Interviewer: How does a small helical protein grip a surface where oily side chains lie mixed with charged ones? That is the problem at this site on FAD assembly factor SdhE from Commensalibacter.

The target sequence is: MVEQKENISSLEARKRRLIYRATHRGTFEADLIIGQFAMMNVPAMTIIEIEDFEKIMELADTDLMLWLTGFEPYPKKIESPVFLSLYHFAQQNKPNKH

The starting binder, of 84 residues, is: PSYSNPENREFYIEYYRAQIRLHKAKLRRLRARLKKASGEERERIIHEIRVTAWRIIIYRIHLRRAERGEGDPEEAFQKVEELA

Designer: All structures and binding outcomes here are computed predictions, not measurements. The binder's second helix supplies most of the contacts, with its first helix touching target Phe28 and its third reaching target Phe71 and Pro95. Each variant is compared with the template, meaning the best design so far.

Interviewer: What does Trp54Ile in the binder do to affinity?

Designer: Predicted affinity falls sharply. Trp54, on the second helix, lies against target Ile33, Thr69, Ala90 and the stretch from Asn93 to Pro95, and hydrogen-bonds to Asn93. With isoleucine there is no reliable placement of the binder. A short, branched side chain probably cannot span the surface that the broad indole ring covers.

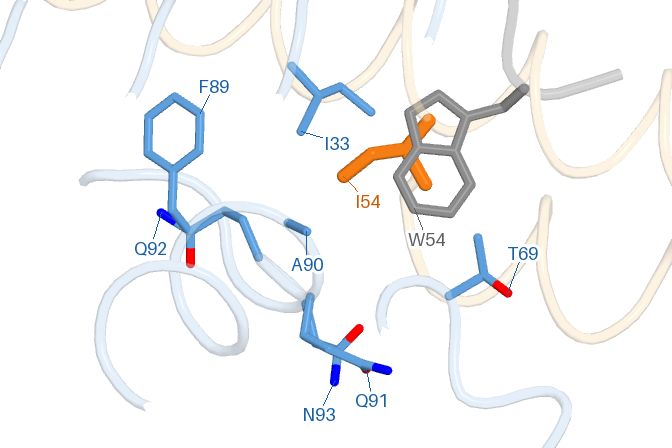
Trp54Ile near target Ile33, Thr69, Ala90 and Asn93, with the old side chain gray, the new one orange and target residues blue. In every panel, a dashed line is a polar contact in that particular model; the discussion ignores those that don't recur across predictions.

Interviewer: Is the effect of Arg65Val positive, negative or null?

Designer: Null, as predicted. Arg65, on the second helix, touches target Phe71 and forms a salt bridge with target Glu72. Valine keeps only the ring contact, but binder Arg68 now pairs with Glu72, which may compensate. Arg65 stays.

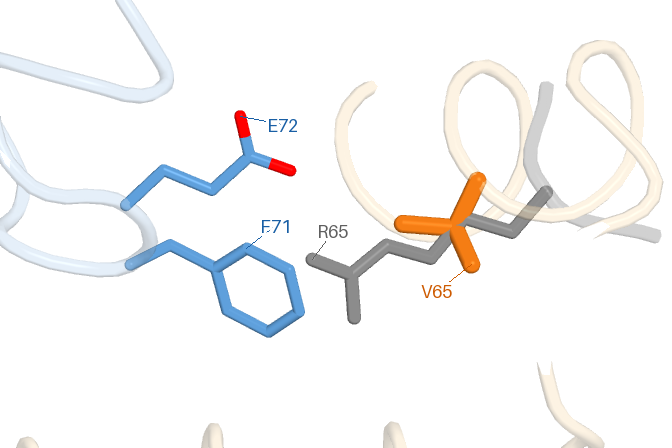
Arg65Val beside target Phe71 and Glu72.

Interviewer: Would Arg50Tyr disrupt binding?

Designer: Yes, severely, according to the prediction. Arg50 reaches from the second helix to hydrogen-bond with the backbone of target Asn93. The tyrosine variant has no trustworthy bound arrangement, so I can only infer that a rigid ring fits poorly where a long, flexible side chain sat.

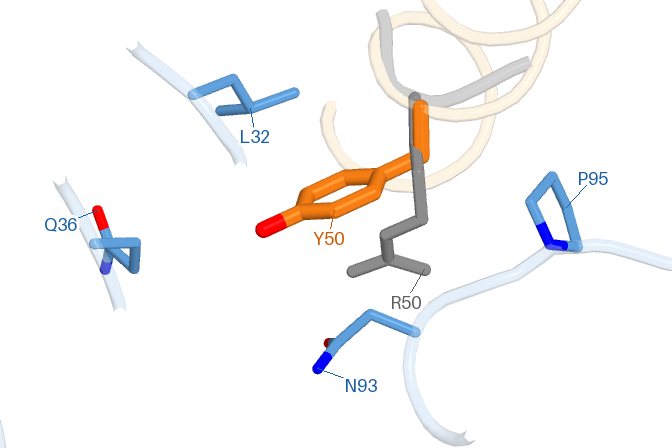
Arg50Tyr near target Leu32, Gln36, Asn93 and Pro95.

Interviewer: Does His62Ala weaken the binder's hold?

Designer: No, the modelled hold becomes firmer. His62, on the second helix, rests against target Phe71, while alanine makes no lasting contact. On the third helix, binder Glu75 now meets Phe71, and Glu82 gains a salt bridge with target Lys94. Removing the histidine may give that helix room to settle. This variant becomes the template.

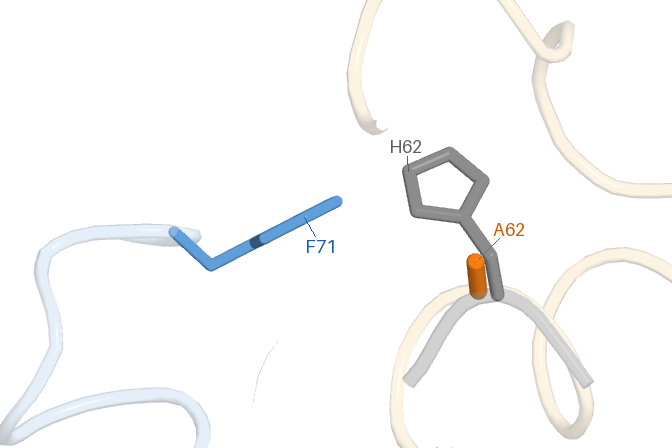
His62Ala beside target Phe71.

Interviewer: How does Ala53Val stack up against that template?

Designer: Far behind in predicted binding. Ala53, on the second helix, sits against target Phe28 and Glu29. Valine touches both and adds target Leu32, but binder Ile49 loses Phe28 and the Glu82 salt bridge disappears. The space seems sized for a methyl group, so a branched side chain may wedge the surfaces apart.

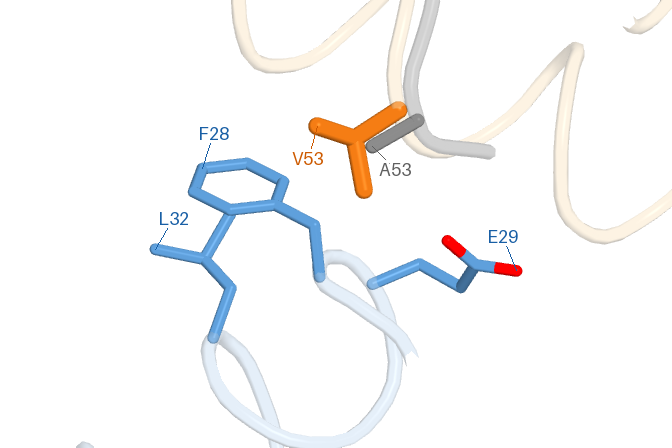
Ala53Val near target Phe28, Glu29 and Leu32.

Interviewer: Evaluate the effect of Ala84Leu on affinity.

Designer: Computed affinity decreases. Ala84, the binder's last residue, makes a backbone hydrogen bond with target Pro95 and contacts target Lys97. Leucine loses that bond and only grazes Lys97 and His98. A large oily group may be awkward beside this polar tail.

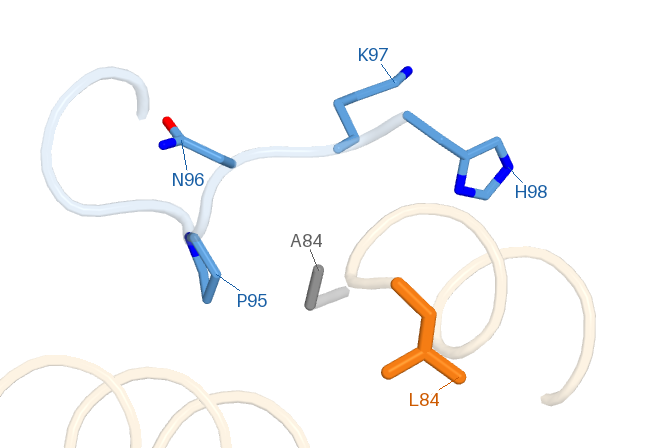
Ala84Leu beside target Pro95, Asn96, Lys97 and His98.

Interviewer: Is Ala76Leu positive, negative or null?

Designer: Negative, in the prediction. Ala76, on the third helix, just brushes target Phe71, and leucine makes full contact with the ring. Binder Lys79 also moves away from the like charge of target Lys94. Both changes look favorable, so the contacts don't explain the loss.

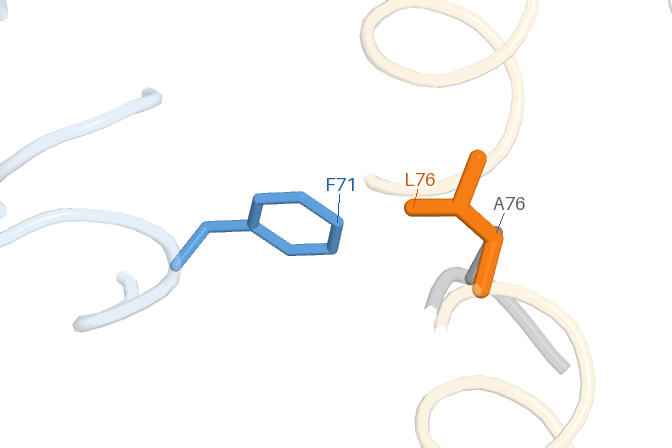
Ala76Leu beside target Phe71.

Interviewer: Would Lys24Arg disrupt binding?

Designer: No, modelled binding looks undisturbed. Lys24, on the first helix, has no persistent partner on the target, whereas arginine forms a salt bridge with target Glu29. Binder Arg60 already pairs with that glutamate, which may be why another positive charge adds little. The mutation is not kept.

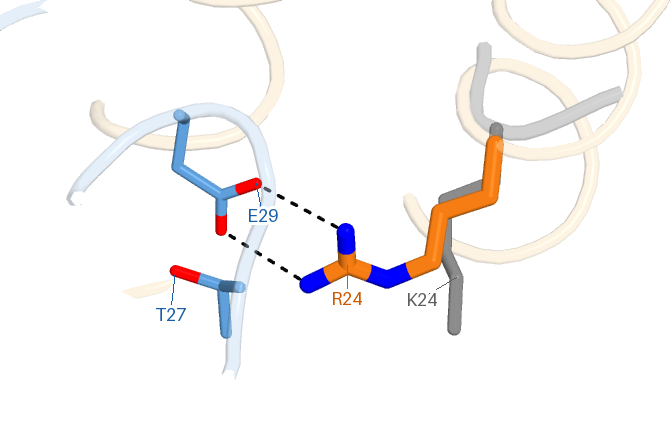
Lys24Arg near target Thr27 and Glu29.

Interviewer: Does Ile57Met loosen the hold on the target?

Designer: No, the predicted hold is unaffected. Ile57, on the second helix, contacts target Glu29 and Met65. Methionine keeps those and extends to target Ile33 and Thr69. Its flexible, nonpolar chain apparently fits, but the extra reach brings no advantage, and isoleucine remains.

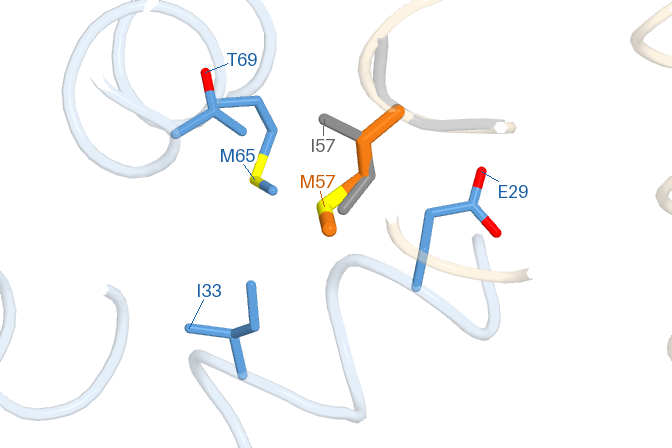
Ile57Met among target Glu29, Ile33, Met65 and Thr69.

Interviewer: How does Glu40Ser compare with the template?

Designer: Roughly level in computed binding. Position 40 is on the second helix, away from the interface, and neither side chain engages the target. Losing a charge that far out seems not to matter, and the template is unchanged.

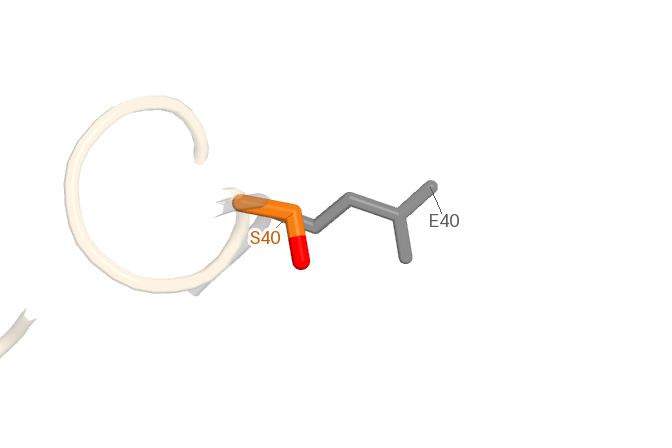
Glu40Ser, with no target residue close enough to be drawn.

Interviewer: What does Glu82Ser do to affinity?

Designer: It has no discernible effect on predicted affinity. Glu82, late in the third helix, has a salt bridge with target Lys94 and a backbone hydrogen bond with target Lys97. Serine keeps only the backbone bond, which suggests the charge pair is dispensable. The template retains glutamate.

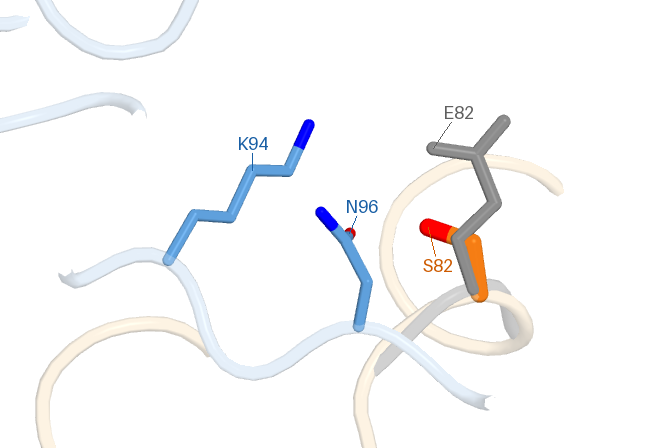
Glu82Ser near target Lys94 and Asn96.

Interviewer: Is the effect of Pro6Leu positive, negative or null?

Designer: Strongly positive, as modelled. Position 6 is on the first helix, and neither residue there contacts the target, yet the interface shifts. Binder Trp54 gains target Gln91 while losing Ile33 and its hydrogen bond to Asn93. Binder Arg55 meets target Pro95, Ile58 meets target Thr69, and Ala53 leaves Phe28. Replacing a rigid proline might alter how the helices sit together, but the contacts don't reveal the cause. The template now carries His62Ala/Pro6Leu.

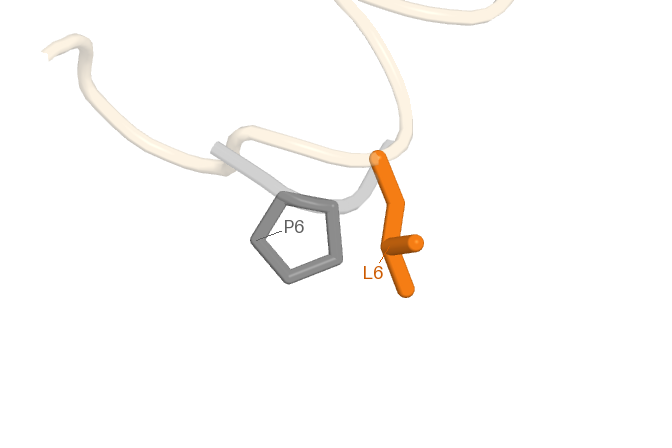
Pro6Leu, with no target residue near enough to appear.

Interviewer: Would Ile61Leu disrupt binding?

Designer: No, predicted binding is essentially the same. At this second-helix position, both isomers nestle against target Met65, Leu66 and Phe71, although binder Ala84 loses its backbone hydrogen bond to target Lys97 in the variant. The oily patch seems to accept either branching pattern. Ile61 stays.

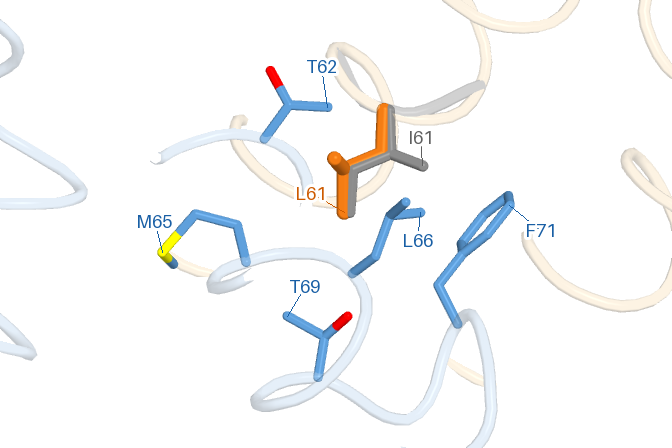
Ile61Leu against target Met65, Leu66 and Phe71.

Interviewer: Does Ile57Tyr reduce the hold?

Designer: Yes, the computed hold is greatly reduced. Tyrosine keeps isoleucine's contacts with target Glu29 and Met65 and adds target Ala30, but binder Ile61 loses Met65 and Ala84 loses its bond to Lys97. Since methionine is tolerated here, the likely difficulty is a wide, rigid ring with a polar tip.

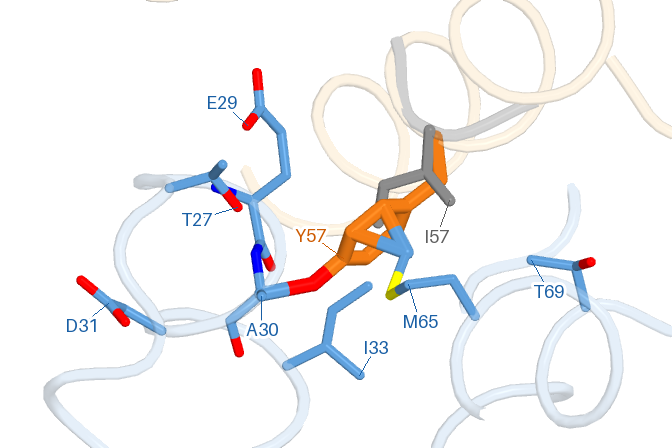
Ile57Tyr near target Glu29, Ala30, Ile33 and Met65.

Interviewer: Where does Ala62Glu stand against the template?

Designer: Far behind, in the prediction. Alanine skims target Phe71, and glutamate finds no stable partner. The contacts that Trp54, Arg55 and Ile58 gained with Pro6Leu vanish, and several earlier ones return. With histidine also trailing alanine, I infer that this spot suits a small, nonpolar side chain.

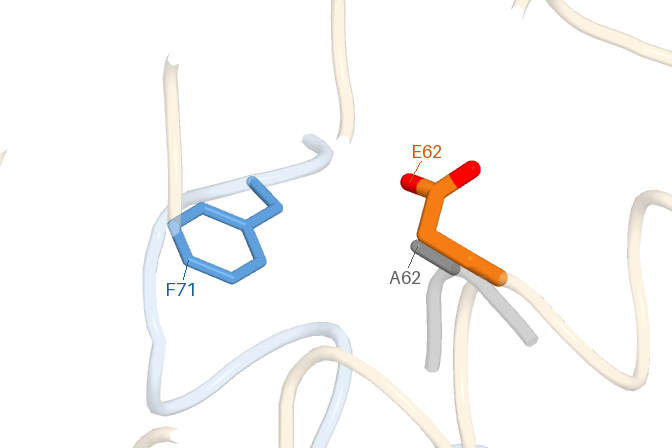
Ala62Glu beside target Phe71.

Interviewer: Evaluate the effect of Ala84Asn on affinity.

Designer: Modelled affinity shows no clear change. Both residues make a backbone hydrogen bond to target Lys97, though neighboring binder Leu83 loses target Lys94 in the variant. Leucine, on an earlier template, lost its backbone bond, so preserving one may be what matters at this end. Alanine is retained.

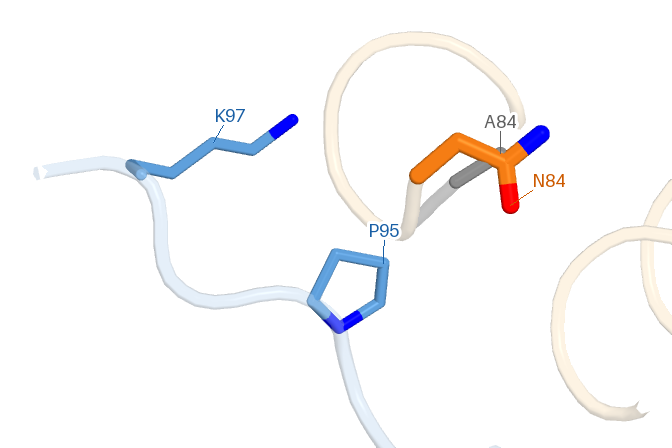
Ala84Asn near target Pro95 and Lys97.

Interviewer: Is Glu82Asp positive, negative or null?

Designer: The predicted effect is null. In this template Glu82 only grazes target Lys94 and Lys97, as does the shorter aspartate. Binder Lys79 gains a salt bridge with target Glu72 and a hydrogen bond to the Phe71 backbone, without evident benefit. As with serine, the position looks permissive, and the template stands.

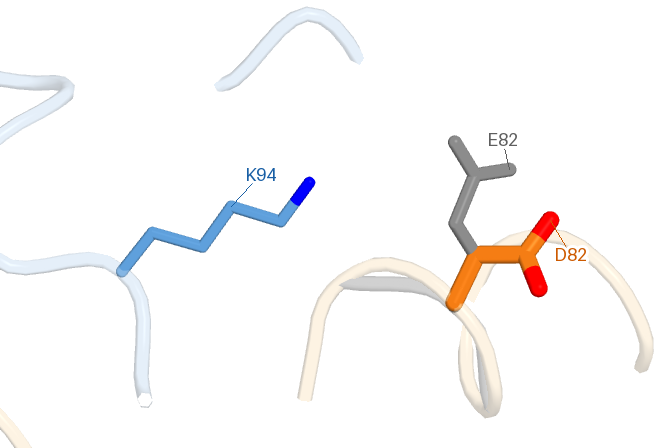
Glu82Asp near target Lys94.

Interviewer: Would Ile49Leu disrupt binding?

Designer: No, computed binding holds steady. Ile49, on the second helix, leans on target Phe28, whereas leucine has only a glancing contact with target Leu32. Binder Leu27 and Arg31 also cover Phe28, which may make the loss affordable. The mutation is not carried forward.

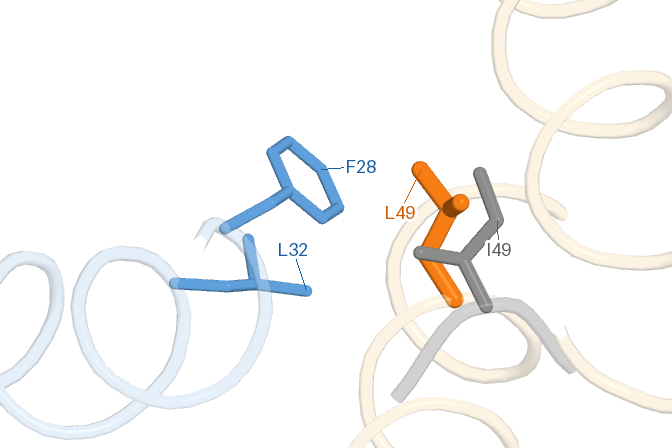
Ile49Leu near target Phe28 and Leu32.

Interviewer: Does Arg55Leu weaken the hold?

Designer: No, the predicted hold is about the same. At this second-helix position, arginine and leucine both lie against target Pro95. That suggests the contact relies on the side chain's hydrocarbon portion and can do without the charge. Arg55 remains.

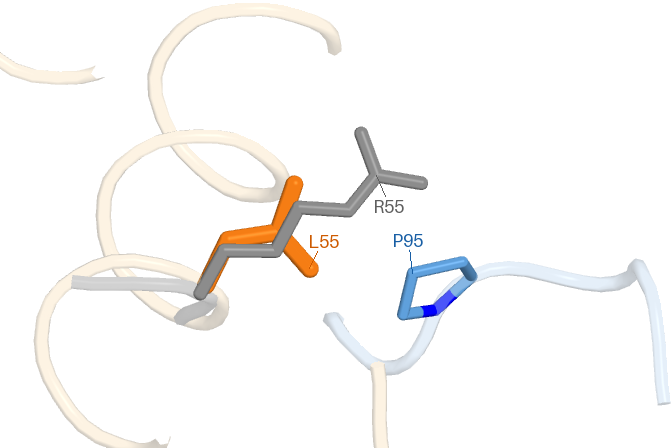
Arg55Leu beside target Pro95.

Interviewer: Which design is best overall?

Designer: The His62Ala/Pro6Leu variant. It is predicted to bind far better than the start, with a confidently modelled interface.

Its sequence is: PSYSNLENREFYIEYYRAQIRLHKAKLRRLRARLKKASGEERERIIHEIRVTAWRIIIYRIALRRAERGEGDPEEAFQKVEELA

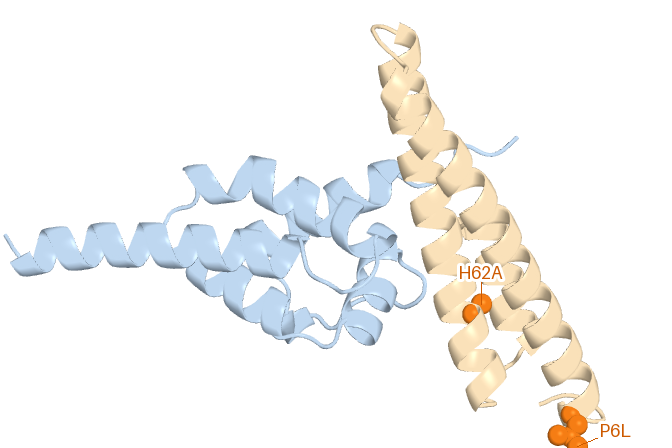
The final complex, with the target pale blue, the binder pale orange and the side chains changed by His62Ala/Pro6Leu as orange spheres.

Interviewer: What does this target want from a binder?

Designer: The predictions favor a closely fitted second helix. Its Trp54 spreads a broad ring over target Thr69, Ala90, Gln91 and Asn93 through Pro95, with Arg50 alongside at Asn93. Binder positions 57 and 61 suit medium-sized aliphatic side chains against target Met65 and its neighbors, while positions 53 and 62 do best with alanine. Binder Leu27, Arg31 and Ile49 cover target Phe28, and Ile58, Ile61, Lys79 and Leu83 surround target Phe71. Leucine is favored over proline at binder position 6, apparently through an indirect effect.

Binder Arg60 and Arg65 pair with target Glu29 and Glu72, but adding a salt bridge at position 24 or removing one at 65 or 82 changes predicted binding little. The predictions argue against shrinking Trp54, placing tyrosine at 50 or 57, enlarging the alanines at 53 and 62, and putting leucine at 76 or 84. On this surface, fit appears to count for more than added contact.